A tyrosine on a beta strand, with an arginine and a phenylalanine nearby, marked this site on a cold-shock protein from Ideonella sakaiensis. The binder was an antibody Fv. All structures and binding outcomes here were computational estimates, and none was measured.

Target: MTMPSDRLVANELQQGTVARLNPGAGFGYVRDAEGRHSYIFVIGRALKHSQARTLTVGKAVRFRVSGQGRVDELVVA

Starting Fv: VH: QVQLVQSGAEVVKPGASVKVSCKASGYTFTKYGIHWVRQAPGQGLEWIGSIDPEFRFTNYAQKFQGRATLTVDTSISTAYMELSRLRSDDTAVYYCTRGPDDESYYGPVWGKGTTVTVSS VL: DIVMTQTPLSLSVTPGQPASISCKSSQSVLHDYGNVSLSWYLQKPGQSPQSLIYKTSNRASGVPDRFSGSGSGTDFTLKISRVEAEDVGVYYCGQIYVLTLTFGSGTKVEIK

Here is the predicted structure of the unmutated complex.
């Protein structure tokens, strides 16, 4: 029996894509794999500035959302 | 040409609500955030909050959390700011302004302001 | 929370002379992949604010080149190389970080 797994339960990283970048204001949005929801992430907090330089719109990423609907961890897939 | 056209002046009583509109033209409305800023007589600029028209993500100054509500109607390229439980110290000129986009370096554009007077 | 401190609070300038306005932020906020971004606005008497400078040093459309912005980290400066009568008003610095906009307290510029 495999353990139950839900992409939004237990705060696991989920799949997504970069939907928008605003590097001048220090943020972006990621969209979940189903394309239903988008979440804000803060450059320098959800990921390091050096990692953010590799991001482009459409890039595959993995991310976790906090209880406030903000990305608290984002990694390049 | 980029414009933000705001609704007309309002005179309201304490305890009431007011809803100010900001109609955008000359650009793709969903591409830019809308910020709301007010200025009481003789005072500086005070940020109220912002809304992203595409994703509807909102952010509010702590002072306005629970009293201000920002919405958009993308079909008519219009943003709204509603402020509830008005007090006399909410008398101010209320501005909408467009933030910079995520792909360009254009500066913000400002509406002309909407005077809201809270009077018994 | 970021606090923006402007100095001076008021400035009386002889026409044709330079003016300089300082804006200091309480925290260094890295934007644009590690660059710091700050805006300047002018509010002329009886008018809404207008954009002068965005992203620290870029002039908004229609802004004369006698206006220049500079700075990094927490320290930013607006310079007017030769103040003219139409430059009278209150100057604000402002910083957008994420979806928050923070303003300085303003600098009133007058002609003497």
């Amino acid at each position: 029996m495999t353990m139950p797994s839900d992409r939004l339960v237990a705060n696991e990283l989920q799949q997504g894509t970069v939907a928008r970048l605003n590097p001048g204001a220090g943020f972006g949005y990621v969209r979940d794999a189903e394309g239903r929801h988008s979440y804000i992430f803060v450059i320098g907090r959800a990921l390091k500035h050096s990692q953010a330089r590799t991001l482009t719109v459409g890039k595959a990423v993995r991310f976790r959302v906090s209880g406030q609907g903000r990305v608290d961890e984002l990694v390049v897939a | 040409q980029v414009q933000l056209v705001q609704s007309g002046a309002e005179v309201v009583k304490p305890g009431a609500s007011v809803k100010v509109s900001c109609k955008a033209s000359g650009y793709t409305f969903t591409k830019y955030g809308i910020h709301w800023v007010r200025q009481a007589p003789g005072q500086g600029l005070e940020w109220i909050g912002s809304i992203d028209p595409e994703f509807r993500f909102t952010n509010y100054a702590q002072k306005f959390q629970g009293r201000a509500t920002l919405t958009v109607d993308t079909s008519i390229s219009t943003a709204y700011m509603e402020l509830s439980r008005l007090r006399s110290d909410d008398t101010a000129v209320y501005y909408c302004t467009r933030g910079p986009d995520d792909e360009s370096y254009y500066g913000p554009v400002w509406g002309k302001g909407t005077t809201v007077t809270v009077s018994s | 929370d970021i606090v923006m401190t402007q100095t001076p609070l008021s400035l009386s300038v002889t026409p044709g002379q330079p003016a300089s306005i300082s804006c200091k932020s309480s925290q260094s906020v890295l934007h644009d992949y590690g660059n710091v971004s700050l805006s300047w606005y002018l509010q002329k008497p009886g008018q809404s604010p207008q954009s002068l400078i965005y992203k620290t040093s870029n002039r908004a459309s229609g802004v004369p080149d006698r206006f220049s912005g500079s700075g990094s980290g927490t320290d930013f400066t607006l310079k007017i190389s030769r103040v003219e009568a139409e430059d009278v008003g209150v100057y604000y610095c402002g910083q957008i970080y994420v979806l928050t906009l923070t303003f300085g307290s303003g600098t009133k510029v007058e002609i003497k």

Numbering is sequential along each chain rather than by an antibody scheme; residues not marked heavy or light belong to the target. Initially, heavy Asp52 and Glu54 formed salt bridges with Arg20, heavy Phe55 lay against Arg20, Tyr29 and Ser38, and heavy Phe57 met Ile40. The light chain covered the Pro23–Ala25 loop, Phe27 and Arg53. Each variant was compared with the parent sequence, the best design up to that point.

The first variant, heavy D52I and F55Q with light K55P, was predicted to destabilize the complex strongly. No reliable pose emerged. The swaps removed a charge partner of Arg20 and a ring covering Tyr29, both plausible losses; light Lys55 had made no steady contact.

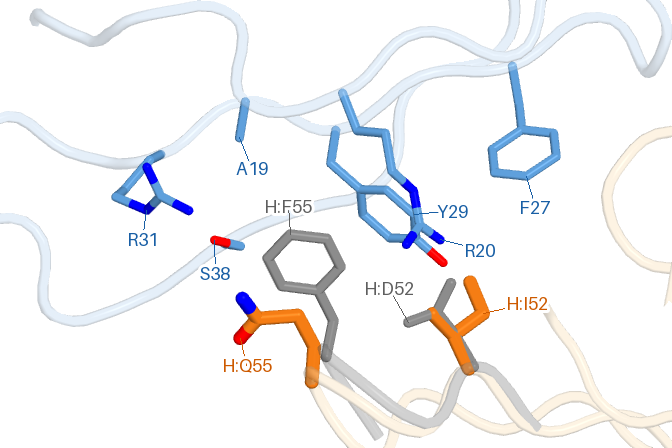
Heavy D52I and F55Q overlaid on the earlier pose near Arg20 and Tyr29, with old side chains gray, new ones orange and target residues blue. Dashes in these pictures mark polar contacts in a single prediction; a bond that most other predictions lack is treated as absent in the text.

Heavy D52K and D101L with light G34P were predicted to cause severe destabilization. Again the pose was uncertain. Lysine in place of heavy Asp52 may have repelled Arg20, while the other replaced residues had only grazed Asn22 and His49.

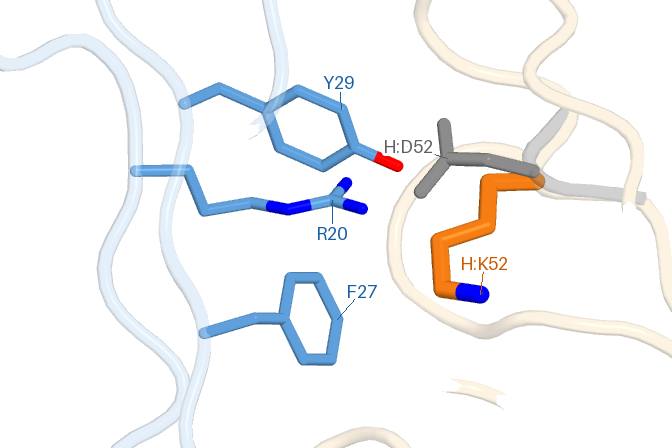
Heavy D52K overlaid on the earlier pose beside Arg20, Phe27 and Tyr29.

Heavy G33I and F57Y with light S37Q were predicted to stabilize the complex. Heavy Tyr57 kept Ile40, added Tyr29 and Tyr39, and hydrogen-bonded to the Ser38 backbone, something a phenylalanine side chain cannot do. Heavy Ile33 reached Phe27, which glycine had not, and light Gln37 settled against Gly24 and Ala25. Any of these could have helped, and all three entered the parent sequence.

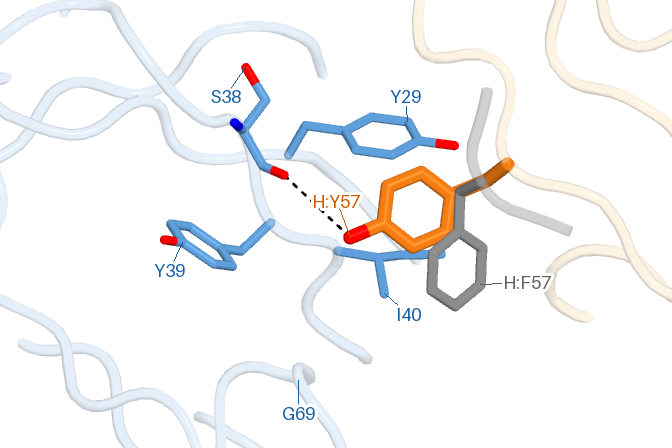
Heavy F57Y among Tyr29, Ser38, Tyr39 and Ile40.

Light H31Y and I96V brought further predicted stabilization and were kept. Local contacts did not explain it: light His31 had rested on Gly26, whereas the tyrosine only brushed Pro23, and light position 96 stayed marginal. Elsewhere, heavy Arg56 and Tyr57 gained Pro4, and light Leu99 gained Met1. Heavy Tyr57 now also touched Met1 and Met3 and bonded to the backbones of Ile40 and Gly69, so engaging the target's N-terminal tail may have mattered.

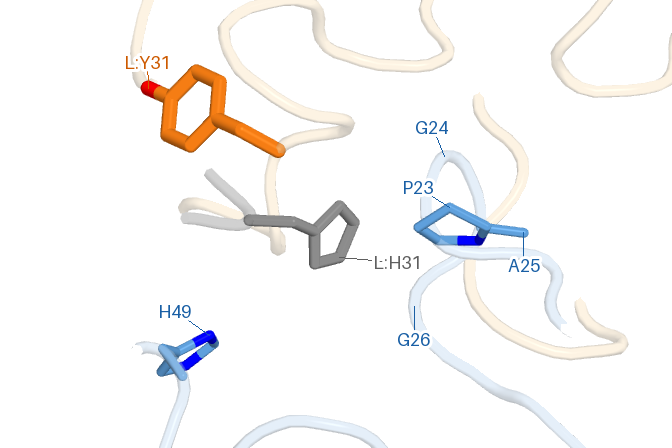
Light H31Y near Pro23, Gly24, Ala25 and Gly26.

With heavy E54Y and F55V plus light D32T, the complex was predicted to be far less stable. Heavy Tyr54 traded the Arg20 salt bridge for packing and a hydrogen bond to Arg31, and the smaller heavy Val55 retained only Tyr29. Light Thr32 gained Pro23 and Ile43, but apparently could not offset these changes and lost contacts with Met3 and Pro4.

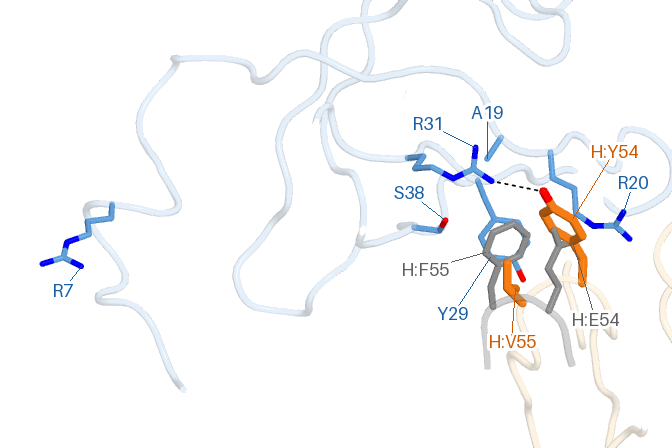
Heavy E54Y and F55V near Arg20, Tyr29, Arg31 and Ser38.

Light V29L and Y31H were predicted to destabilize the complex. Neither new residue touched the target steadily, and the heavy chain lost Met3 and Pro4. Restoring histidine thus coincided with losing tail contacts, hinting at an indirect role for light Tyr31, although the second swap clouded that inference.

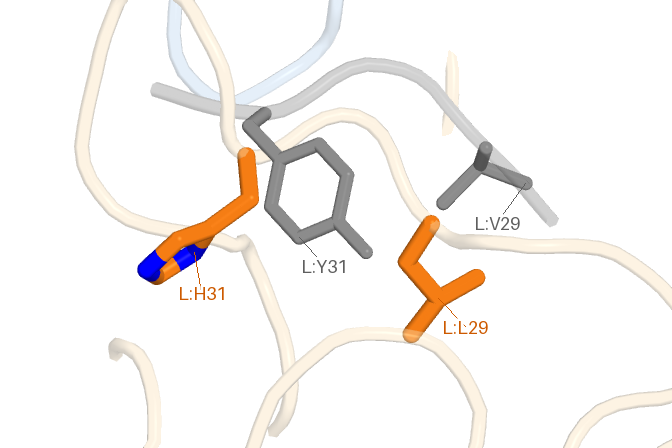
Light V29L and Y31H, with no target residue close enough to draw.

A large predicted destabilization followed heavy F55R and Y57E. The model found no dependable pose. Two rings that had packed around Tyr29 became charged side chains, probably poor substitutes on this surface, and the new arginine risked repelling Arg20.

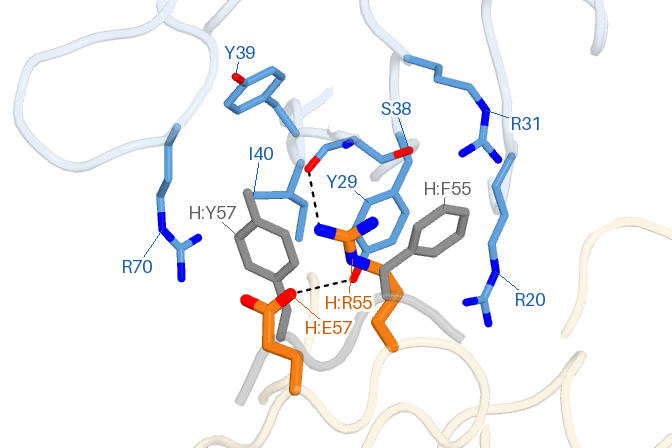
Heavy F55R and Y57E near Arg20, Tyr29 and Ile40.

Heavy Y57F with light D32S was predicted to destabilize the complex markedly. Lacking the hydroxyl, heavy Phe57 kept only Tyr29 and Ile40 and made no hydrogen bonds. Heavy Thr58 and Asn59 also lost their bonds to the Thr2 and Met1 backbones. Light Ser32 added only glancing contacts, making the missing hydroxyl the likelier cause.

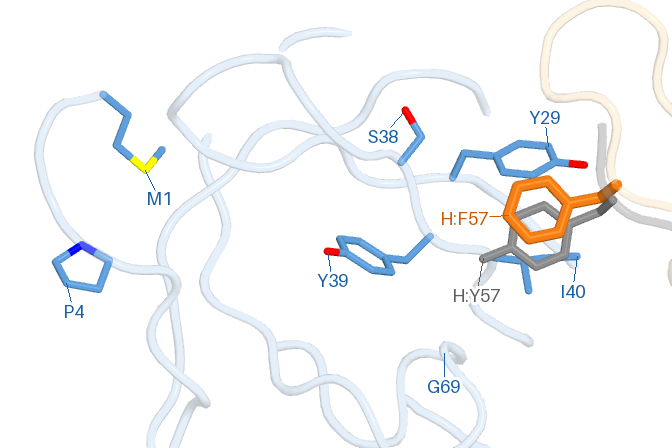
Heavy Y57F near Met1, Pro4, Tyr29, Ile40 and Gly69.

Heavy Y57D and T58K with light D32I lowered the predicted stability. Heavy Asp57 hydrogen-bonded to Tyr29 but gave up the tyrosine's other partners, and heavy Lys58 lost the backbone bond to Thr2. Light Ile32 picked up Pro23 and Ile43. The penalty was smaller than with phenylalanine, perhaps softened by these new contacts.

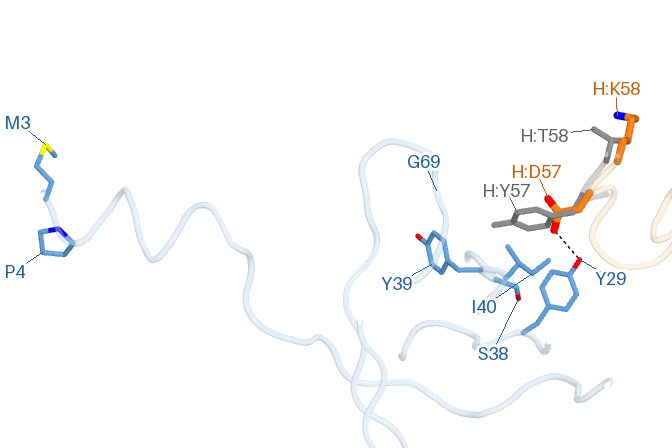
Heavy Y57D and T58K near Met3, Pro4, Tyr29 and Ile40.

Destabilization was also predicted for heavy D102T with light L30H. Heavy Asp102 had lain against Asn22 and Pro23 and bonded to the Gly24 backbone; threonine merely skimmed Pro23, suggesting a poorer fit to this loop. Light position 30 still grazed His49, while contacts with Met3 and Pro4 disappeared.

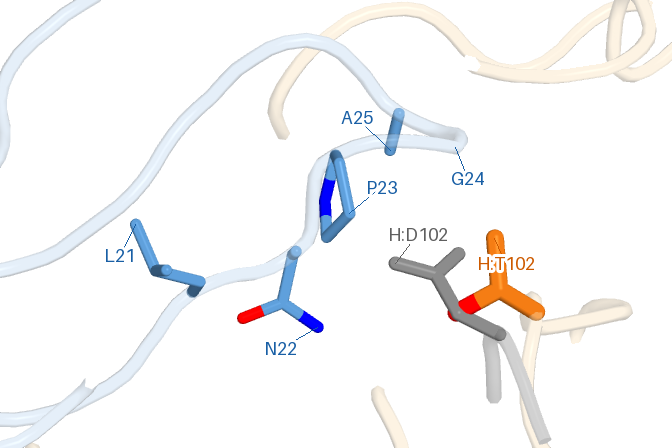
Heavy D102T beside Asn22, Pro23 and Gly24.

Heavy Y57W and light Y33F were predicted to destabilize the complex greatly. Heavy Trp57 covered Tyr29, Ile40, Gly69 and Arg70 but lost the tail and both backbone hydrogen bonds. Light Phe33 kept Pro23 and Arg53 and added Ile43 and Ala52. Aromatic bulk evidently did not replace the bonding geometry of heavy Tyr57.

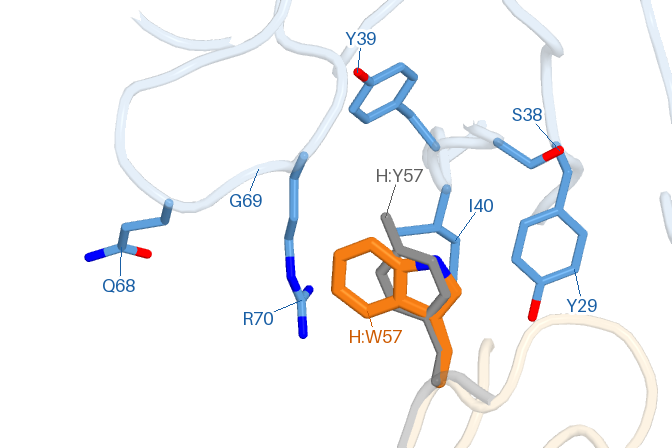
Heavy Y57W among Tyr29, Ile40, Gly69 and Arg70.

Predicted stability fell steeply with heavy F55Y and Y57F plus light L30D. Moving the hydroxyl between rings left heavy Phe57 with Ile40 alone, while heavy Tyr55 kept Tyr29 and Ser38 but lost Arg20. The heavy Glu54 salt bridge broke too, and light Asp30 lost a faint contact with His49.

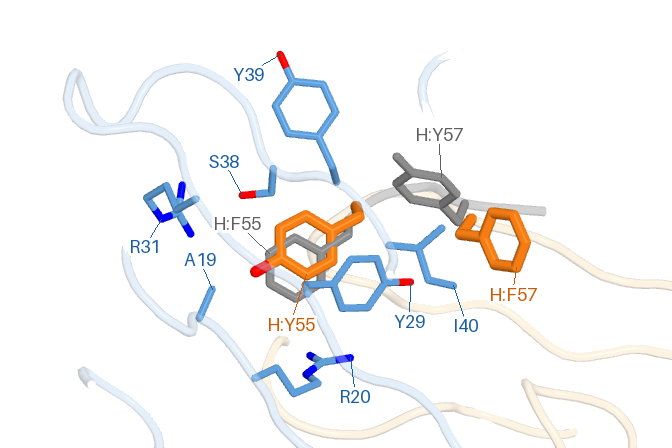
Heavy F55Y and Y57F near Arg20, Tyr29, Ser38 and Ile40.

Heavy T58S with light Y31L and L99V was predicted to be strongly destabilizing. The pose shifted: light Leu31 moved onto Ala25 and Gly26, light Val99 exchanged Met1 for Phe27, and heavy Ser58 lost Thr2. Although chemically modest, the swaps together seemed to loosen the hold on the tail.

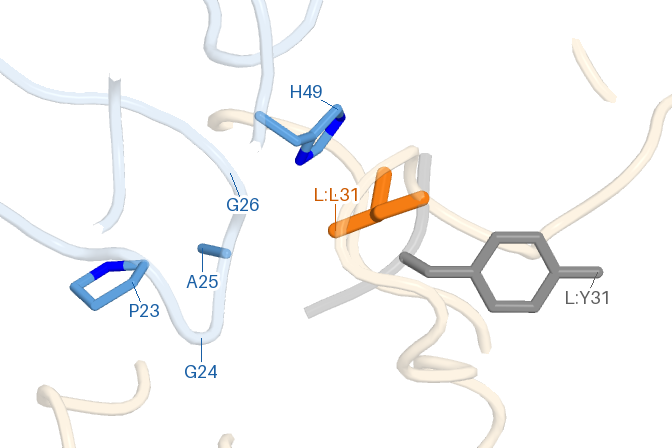
Light Y31L near Pro23, Ala25 and Gly26, with the old binder overlaid on the new pose.

Heavy I33E and Y57D with light Q37D were predicted to destabilize the complex. Heavy Glu33 lost the isoleucine's slight contacts with Arg20 and Phe27, and heavy Asp57 again held only Tyr29. Light Asp37 kept Gly24 and Ala25 and added a backbone bond, so the heavy-chain losses looked more responsible.

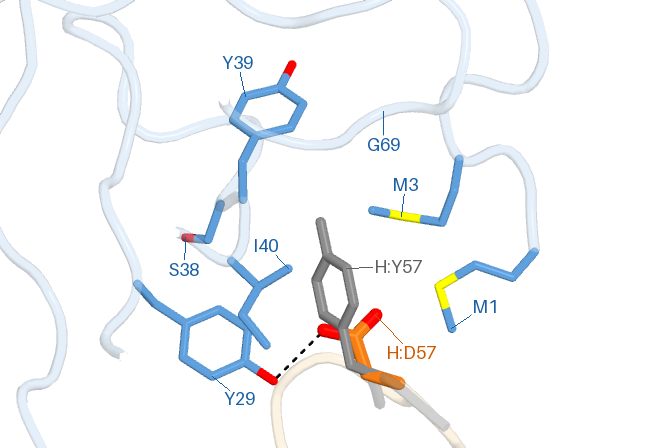
Heavy Y57D near Met1, Met3, Tyr29 and Ile40.

Heavy D101S and E103D with light V36P were predicted to stabilize the complex, and became part of the parent sequence. None of the old residues had made steady contact. Now heavy Asp103 rested on Pro23, heavy Ser101 brushed Arg20, Asn22 and Phe27, and light Pro36 grazed Gly24; light Tyr31 also gained Ile43. Shorter side chains and a stiffening proline may have improved the loop fit, but their contributions were inseparable.

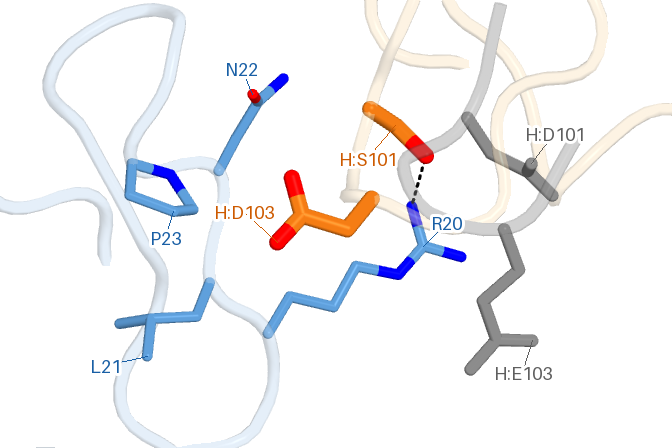
Heavy D101S and E103D near Arg20, Asn22 and Pro23, with the old binder overlaid on the new pose.

Heavy D52F and F55Y with light V98T were predicted to destabilize the complex severely. No trustworthy pose remained. Phenylalanine could not reproduce the hydrogen bond that heavy Asp52 now made to Tyr29, and may have crowded heavy Tyr55. Threonine also put a polar group where light Val98 had met Phe27 and Val42.

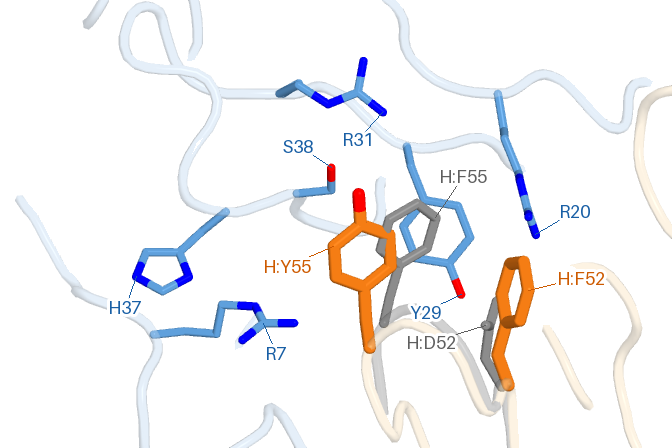
Heavy D52F and F55Y overlaid on the earlier pose near Arg7, Arg20 and Tyr29.

The best design combined heavy G33I, F57Y, D101S and E103D with light H31Y, V36P, S37Q and I96V. Its complex was predicted to be far more stable than the starting one, with moderate confidence in the interface.

Final Fv: VH: QVQLVQSGAEVVKPGASVKVSCKASGYTFTKYIIHWVRQAPGQGLEWIGSIDPEFRYTNYAQKFQGRATLTVDTSISTAYMELSRLRSDDTAVYYCTRGPSDDSYYGPVWGKGTTVTVSS VL: DIVMTQTPLSLSVTPGQPASISCKSSQSVLYDYGNPQLSWYLQKPGQSPQSLIYKTSNRASGVPDRFSGSGSGTDFTLKISRVEAEDVGVYYCGQVYVLTLTFGSGTKVEIK

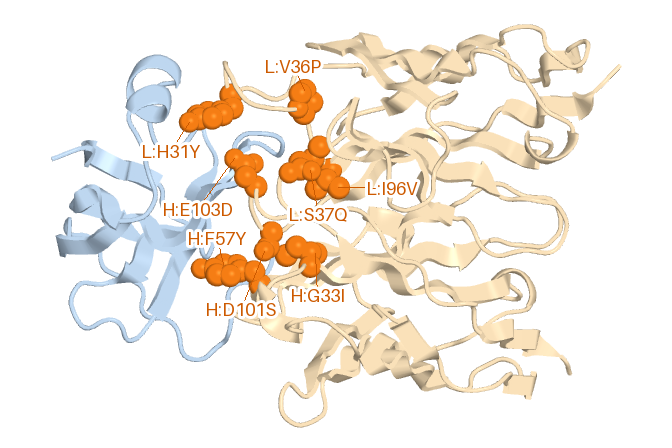
The final complex, with the target pale blue, the binder pale orange and changed side chains as orange spheres.

The predictions favored a heavy CDR2 built around Tyr29: aspartate at 52 to hydrogen-bond with it, glutamate at 54 to pair with Arg20, and phenylalanine at 55 to cover both. Heavy position 57 favored tyrosine, with a ring for packing and a hydroxyl for backbone bonding, alongside heavy Thr58 and Asn59 holding the target's tail. Around the Pro23 loop, the favored combination included heavy Ser101, Asp102 and Asp103 with light Tyr31, Pro36 and Gln37, while nonpolar light Val98 and Leu99 met Phe27, Val42 and Ile40. Since swaps always came in groups, each preference remained an inference. The predictions argued against positive charge near Arg20, replacing heavy Asp52, Phe55 or Tyr57 even with another aromatic, and gaining contacts elsewhere at the expense of the tail.